# Mutating a minibinder against a DUF1203 protein

Our target was a DUF1203 domain-containing protein from Burkholderiales.

Target sequence: MDFRILGLDPAPFRPMFTMTDERLRELGALRVRIDSPRSAPDRITLDDAAPGETVLLLNHVHLEVESPYRGTHAIYVRENGGERFDRVNEVPSALRGRMLSVRAFDAAGMMVDADLVEGDRIEALIERLFAPPSVTYLQVHFARRGCYAARVERAAESSMTRS

Starting binder: GLSPADRARLRRLLEEFIPAVAKISPKKARAVARLLRELDENPDIDKEDLGGFYMFIHNLQPPMSNREDFRRYLREKRELLAFMERLFRQ

This is the structural model for those sequences.
Amino acid sequence: MDFRILGLDPAPFRPMFTMTDERLRELGALRVRIDSPRSAPDRITLDDAAPGETVLLLNHVHLEVESPYRGTHAIYVRENGGERFDRVNEVPSALRGRMLSVRAFDAAGMMVDADLVEGDRIEALIERLFAPPSVTYLQVHFARRGCYAARVERAAESSMTRS
Amino acid sequence: GLSPADRARLRRLLEEFIPAVAKISPKKARAVARLLRELDENPDIDKEDLGGFYMFIHNLQPPMSNREDFRRYLREKRELLAFMERLFRQ
């Protein structure tokens, strides 16, 4: 099956990058300078910030549903990392080389399945978790600290390509 | 700044959101009402101020409520946030 992995829309974060550190702290956010490779996976591009970059660390509501699984997690976002990741059948670099918790949700926001996988092997798990038709999307978390990483959807077929 | 049309649209969306929040959390509805007052009192409101509004609204976590009230809350919240996201893209 075809799958689509999505980073976050950068638009909500654009006004935050120019704020003072004091203003950011009032919103519960922090500006952080990155000093190690592979230490700050950006949730917009789904790639890691480079050493020397400054990113925002902030609390993000990644699952706003009526069910007991509603949740928030800390995320990193970078200002100039490039385009939002939004690709079919591609696994972004931030997920590779990391242990992932992949969680399957139905339309009501109930978690109906979950498993752990190394990011380099995520494709087979995505296919398995989407096998039940009741699963409408997946969420990926980095397993070590538990933080939200990415959304996974079944790729929609274009009507123009099917005609 | 905001164009007069965008300011009016944002104001209406906040006015519609407040009662939806109030059904599940009067305390959080009062906090959203303060944002509406800030909008009305600041003719020079800018994108950084709106970024603050966005983050506050996005991070609201009202207590669990009945299904109808929560669905109304989410619908109004989504409409408000989607409009603000369009403003940030401009």

Every structure and binding effect here was computed, not measured.

## Trial 1: M55I

We began in binder helix 3, where M55 rested against target M16. The M55I variant's predicted grip was looser than before. Isoleucine still reached M16, and nearby contacts appeared, but binder E48 lost its hydrogen bond to target T18. Perhaps flexible methionine fitted better than a branched side chain.

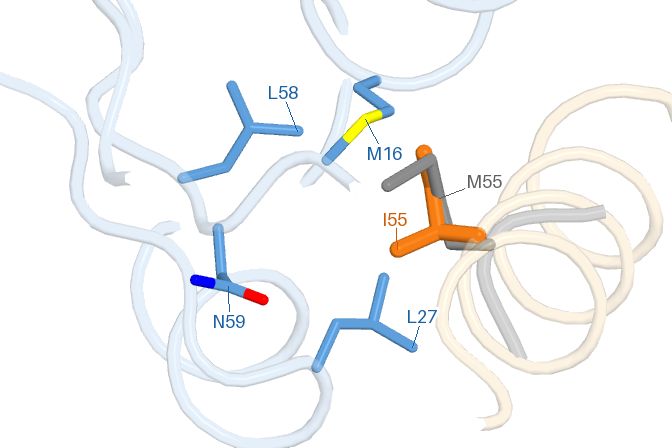
M55I near target M16, L27, L58 and N59, with the old side chain gray, the new one orange and target residues blue. The close-ups each come from a single predicted structure, whose polar contacts are dashed; the description keeps to bonds found in a majority of the models.

## Trial 2: Q61M

Binder Q61, in a loop, only grazed target R70 and T72. With Q61M, binding was expected to stay level with the current lead, still our starting design. Methionine settled against target V61 and R70, apparently to little advantage.

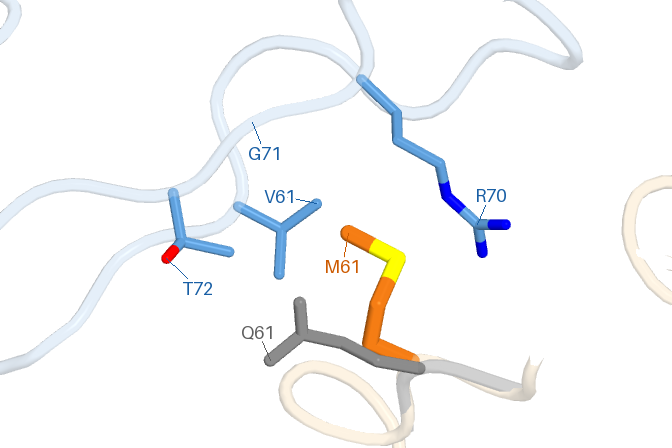
Q61M near target V61, R70, G71 and T72.

## Trial 3: E48V + G51S + E85R

In binder helix 3, E48 hydrogen-bonded to target T18 and lay against M19, while G51 brushed target P15 and M19. In helix 4, E85 touched target P12, near the like-charged D9. Compared with the current lead, this variant showed a large predicted loss of affinity. No reliable pose emerged, and I could not single out a mutation.

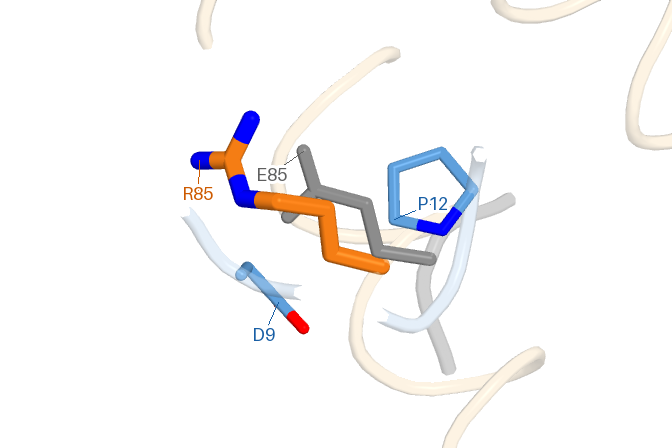
E85R near target D9 and P12.

## Trial 4: F88L

Binder F88, in helix 4, covered target A11, P12 and P15. For F88L, the prediction was no real change from the current lead. The smaller leucine hardly reached that patch, though new contacts elsewhere, including binder R71 against target E66, may have compensated.

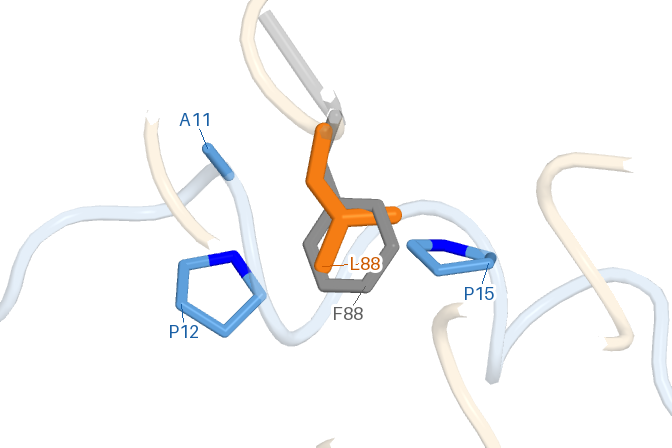
F88L near target A11, P12 and P15.

## Trial 5: E48V + H58Q + Q61M

Here binder E48, which met target T18 and M19, changed along with the loosely engaged Q61 and helix 3's H58, which hydrogen-bonded to target H60 and touched V61. With these mutations, the binder was predicted to outbind the current lead, and it took over that role.

Valine kept the contact with target M19, glutamine only skimmed H60 and V61, and methionine lay against V61 and T72. Nonpolar packing may have outweighed the lost hydrogen bonds, but I could not divide the credit.

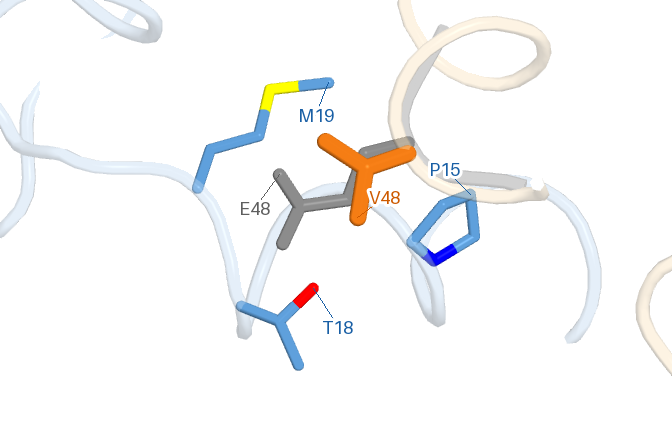
E48V near target P15, T18 and M19.

## Trial 6: V48I + Y54P + F70Y

Binder V48 touched target M19, Y54 in helix 3 leaned on target P12, and F70 in helix 4 met target V65 and E66. My read of the prediction was a steep loss in affinity, with no dependable pose. Proline tends to break helices, making Y54P a suspect, though it was never tested alone.

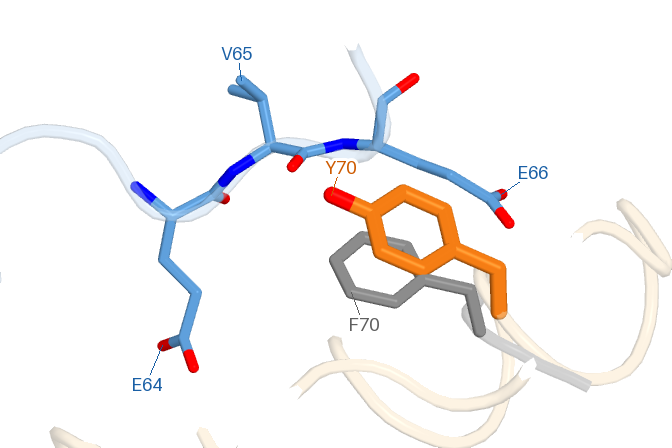
F70Y near target E64, V65 and E66, with the variant overlaid on the earlier design's pose.

## Trial 7: V48Y + S65H + R89N

Besides V48 on target M19, this trial changed binder loop residue S65, which grazed target E66, and helix 4's R89, which salt-bridged target D9 and touched A11. The modelled grip was far looser than the current lead's. Without a credible pose, crowding at binder position 48 and the missing charge pair remained guesses.

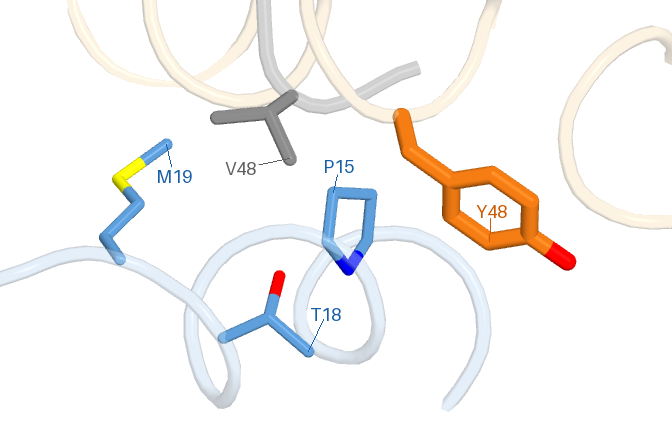
V48Y near target P15, T18 and M19.

## Trial 8: G51S

Binder G51 sat just within reach of target P15 and M19. With G51S alone, binding was expected to fall sharply from the current lead. No trustworthy pose was found. Perhaps this particular arrangement left little room for a side chain.

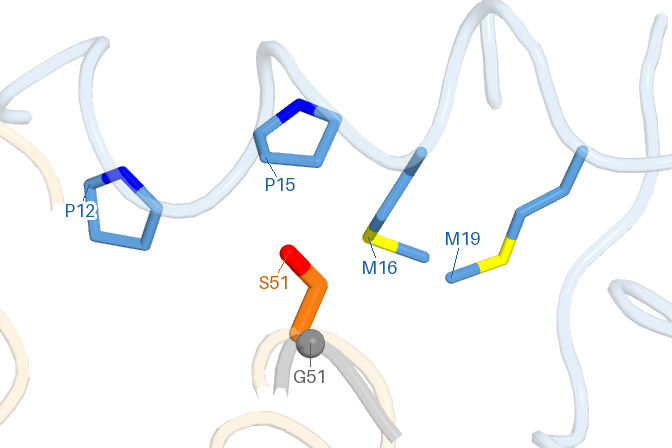
G51S near target P12, P15, M16 and M19.

## Trial 9: F88L

In the current lead, binder F88 still covered target A11, P12 and P15. Against that background, F88L showed a predicted loss of affinity. Leucine again made only glancing contact, and this time nothing was gained elsewhere, which may explain the difference from trial 4.

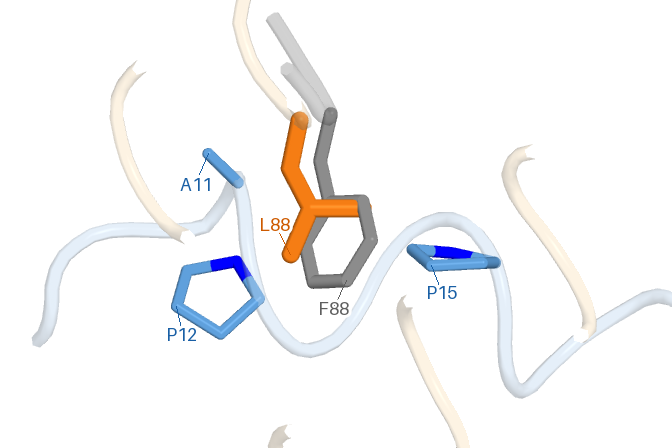
F88L beside target A11, P12 and P15.

## Trial 10: R67P

Binder R67, early in helix 4, lightly touched target E66. The computed verdict on R67P was a step back from the current lead. Proline kept that faint contact, and binder D49 paired with target R23, but binder V48 and M61 slipped off target M19 and T72, respectively. A stiffer backbone may have shifted the fit.

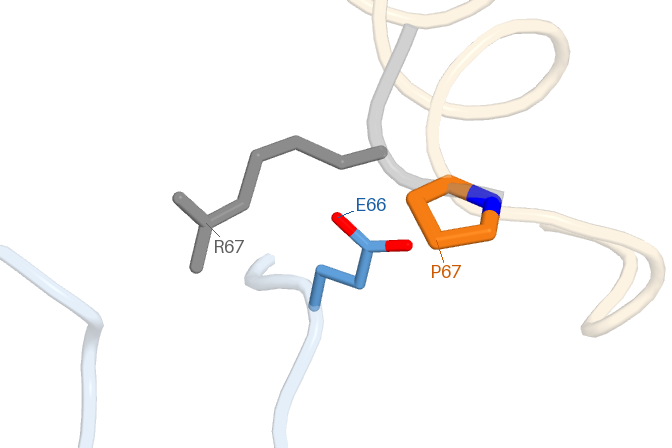
R67P near target E66.

## Trial 11: G52A + F70Y + E85R

Binder G52, in helix 3, skimmed target M19, R23 and L27. Binder F70 met target V65 and E66, and E85 sat on target P12 near D9. Carrying these mutations, the binder was predicted to track the current lead closely.

Alanine reached target L27, tyrosine stayed on E66 and hydrogen-bonded to R70, and arginine kept P12 without the charge repulsion. Salt bridges also formed elsewhere, so the contacts did not explain the flat result.

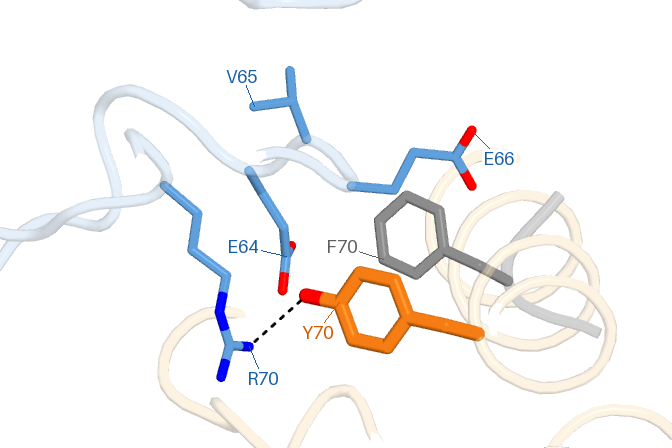
F70Y near target E64, V65, E66 and R70.

## Trial 12: R9E

Binder R9, in helix 1, had no lasting contact with the target. I read the prediction for R9E as probably no real difference. Glutamate also stayed clear, which likely made the charge reversal harmless.

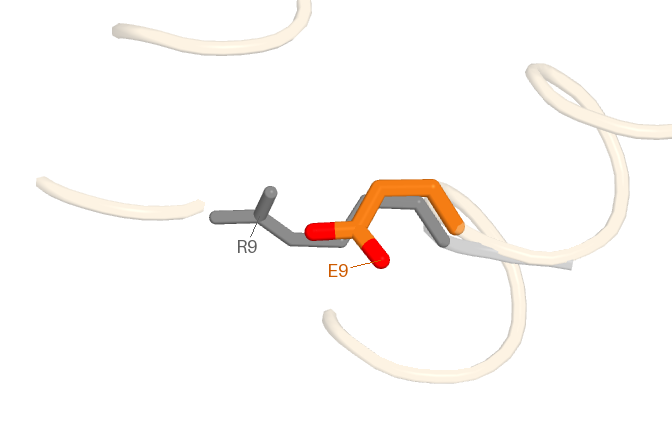
R9E, with no target residue close enough to draw.

## Trial 13: M64R

Binder loop residue M64 nestled against target E66 and R70. The M64R variant's predicted grip was looser than the current lead's. Arginine touched target P68 instead and placed positive charge near target R70, a plausible source of repulsion. Binder V48 and M61 also lost packing.

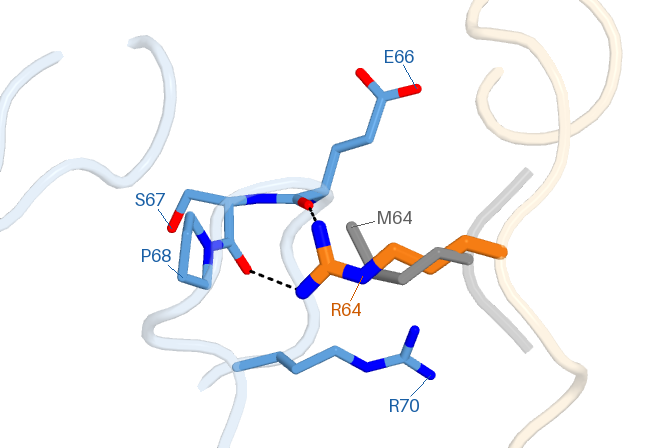
M64R near target E66, S67, P68 and R70.

## Trial 14: M55K + K77H + F88V

Binder M55 lay against target M16 and L27, K77 in helix 4 salt-bridged target E64, and F88 covered target A11, P12 and P15. With all three replaced, binding was expected to drop far below the current lead. There was no convincing pose. Charge in a greasy patch, a lost salt bridge and a smaller side chain could each have contributed.

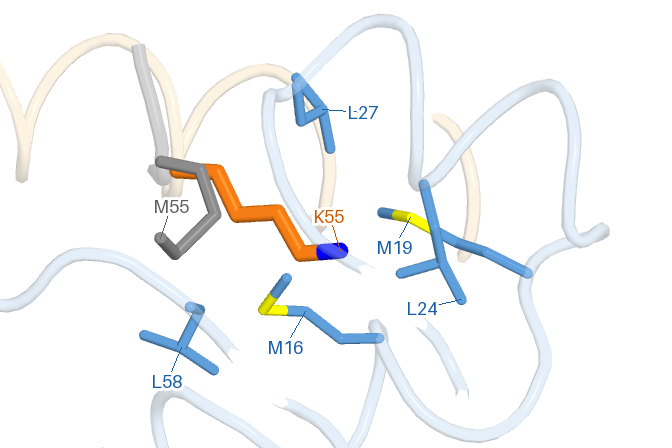
M55K near target M16, M19, L24, L27 and L58, with the variant overlaid on the earlier design's pose.

## Trial 15: G51S + F56K + F70Y

Binder G51 brushed target P15 and M19, F56 in helix 3 had no stable target contact, and F70 met target V65 and E66. Compared with the current lead, this variant showed a predicted gain in affinity, and we carried it forward.

Serine touched target P15 and hydrogen-bonded to P12's backbone, lysine lay against target L27, and tyrosine kept target E66 while hydrogen-bonding to R70. Binder D49 and R71 salt-bridged target R23 and E66, respectively, though some packing was lost. Remember how poorly G51S fared alone: its companions may have adjusted the fit enough to accommodate it.

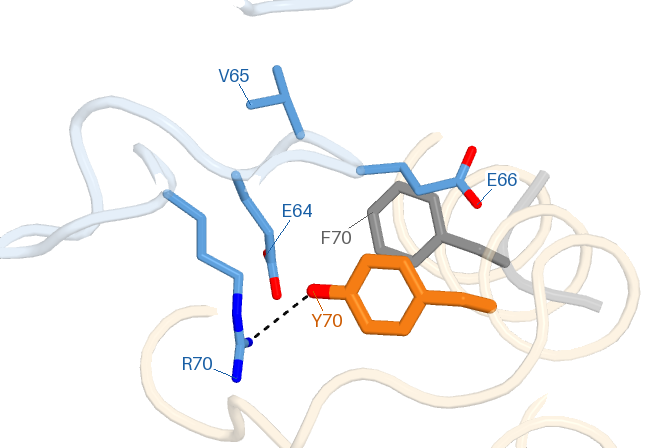
F70Y beside target E64, V65, E66 and R70.

## Trial 16: Y54V + R67Y + R71Y

Binder Y54 leaned on target P12, while R67 and R71 in helix 4 both now salt-bridged target E66. The prediction was a major regression from the current lead, without a reliable pose. Tyrosines cannot supply that positive charge and valine offers less surface, so either loss could have mattered.

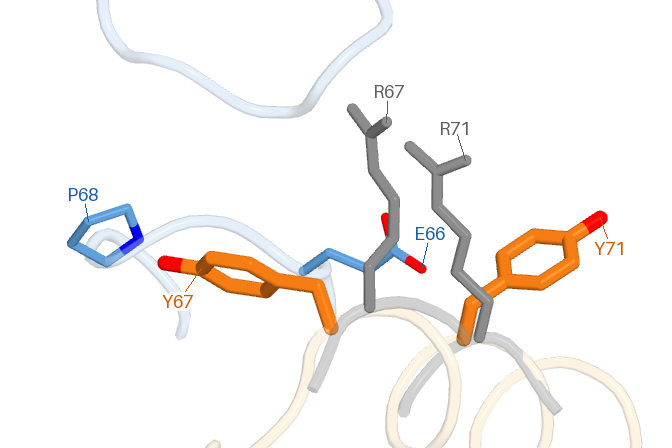
R67Y and R71Y near target E66 and P68.

## Trial 17: P62V

Binder loop residue P62 hydrogen-bonded through its backbone to target R70. With P62V, the binder was predicted to outbind the current lead, and we kept it.

The backbone bond survived. Binder M55 reached target L58, and binder Q58 hydrogen-bonded to target H60 and V61's backbone, while binder S51 lost its bond to target P12. Removing proline's constraint probably let neighboring residues settle.

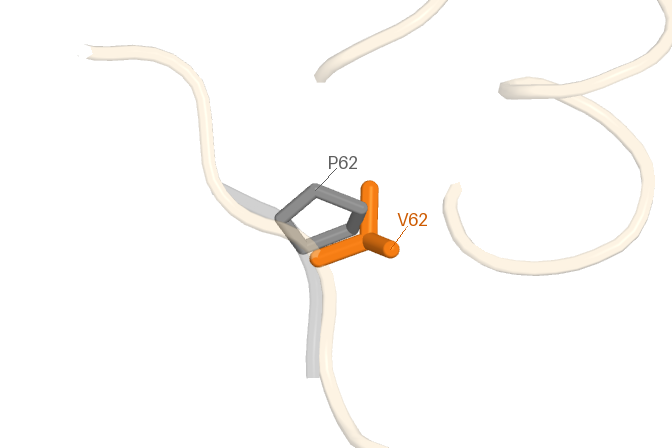
P62V, with no target residue close enough to draw.

## What this target wants

The best design carried E48V + G51S + F56K + H58Q + Q61M + P62V + F70Y. It was predicted to bind far better than the start, with a confidently modelled interface.

Final binder: GLSPADRARLRRLLEEFIPAVAKISPKKARAVARLLRELDENPDIDKVDLSGFYMKIQNLMVPMSNREDYRRYLREKRELLAFMERLFRQ

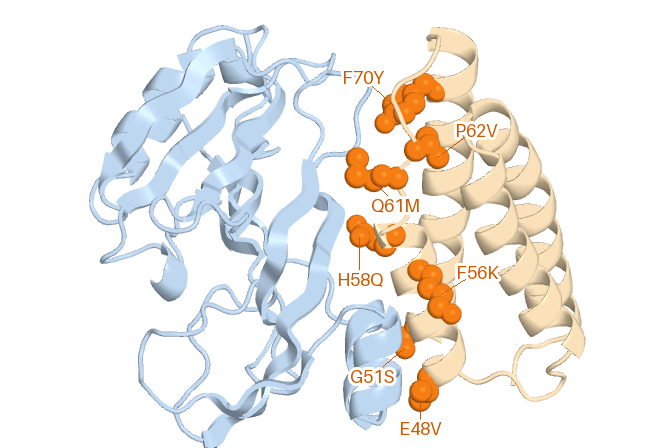
The final complex, with the target pale blue, the binder pale orange and side chains that differ from the start as orange spheres.

The predictions favored nonpolar cover for the target's helical patch: binder V48 on M19, M55 on F13 and M16, and aromatic Y54 and F88 around P12. In the binder's loop, they favored uncharged M64 beside target R70 and valine over proline at 62, with Q58 hydrogen-bonding nearby.

The favored design also matched charges, with binder R67 and R71 facing target E66, K77 facing E64, R89 facing D9, and D49 facing R23, although none of these pairs was tested in isolation.

The predictions argued against isoleucine at binder position 55, proline at 67, arginine at 64 and shrinking F88. They favored serine at 51 only together with K56 and Y70.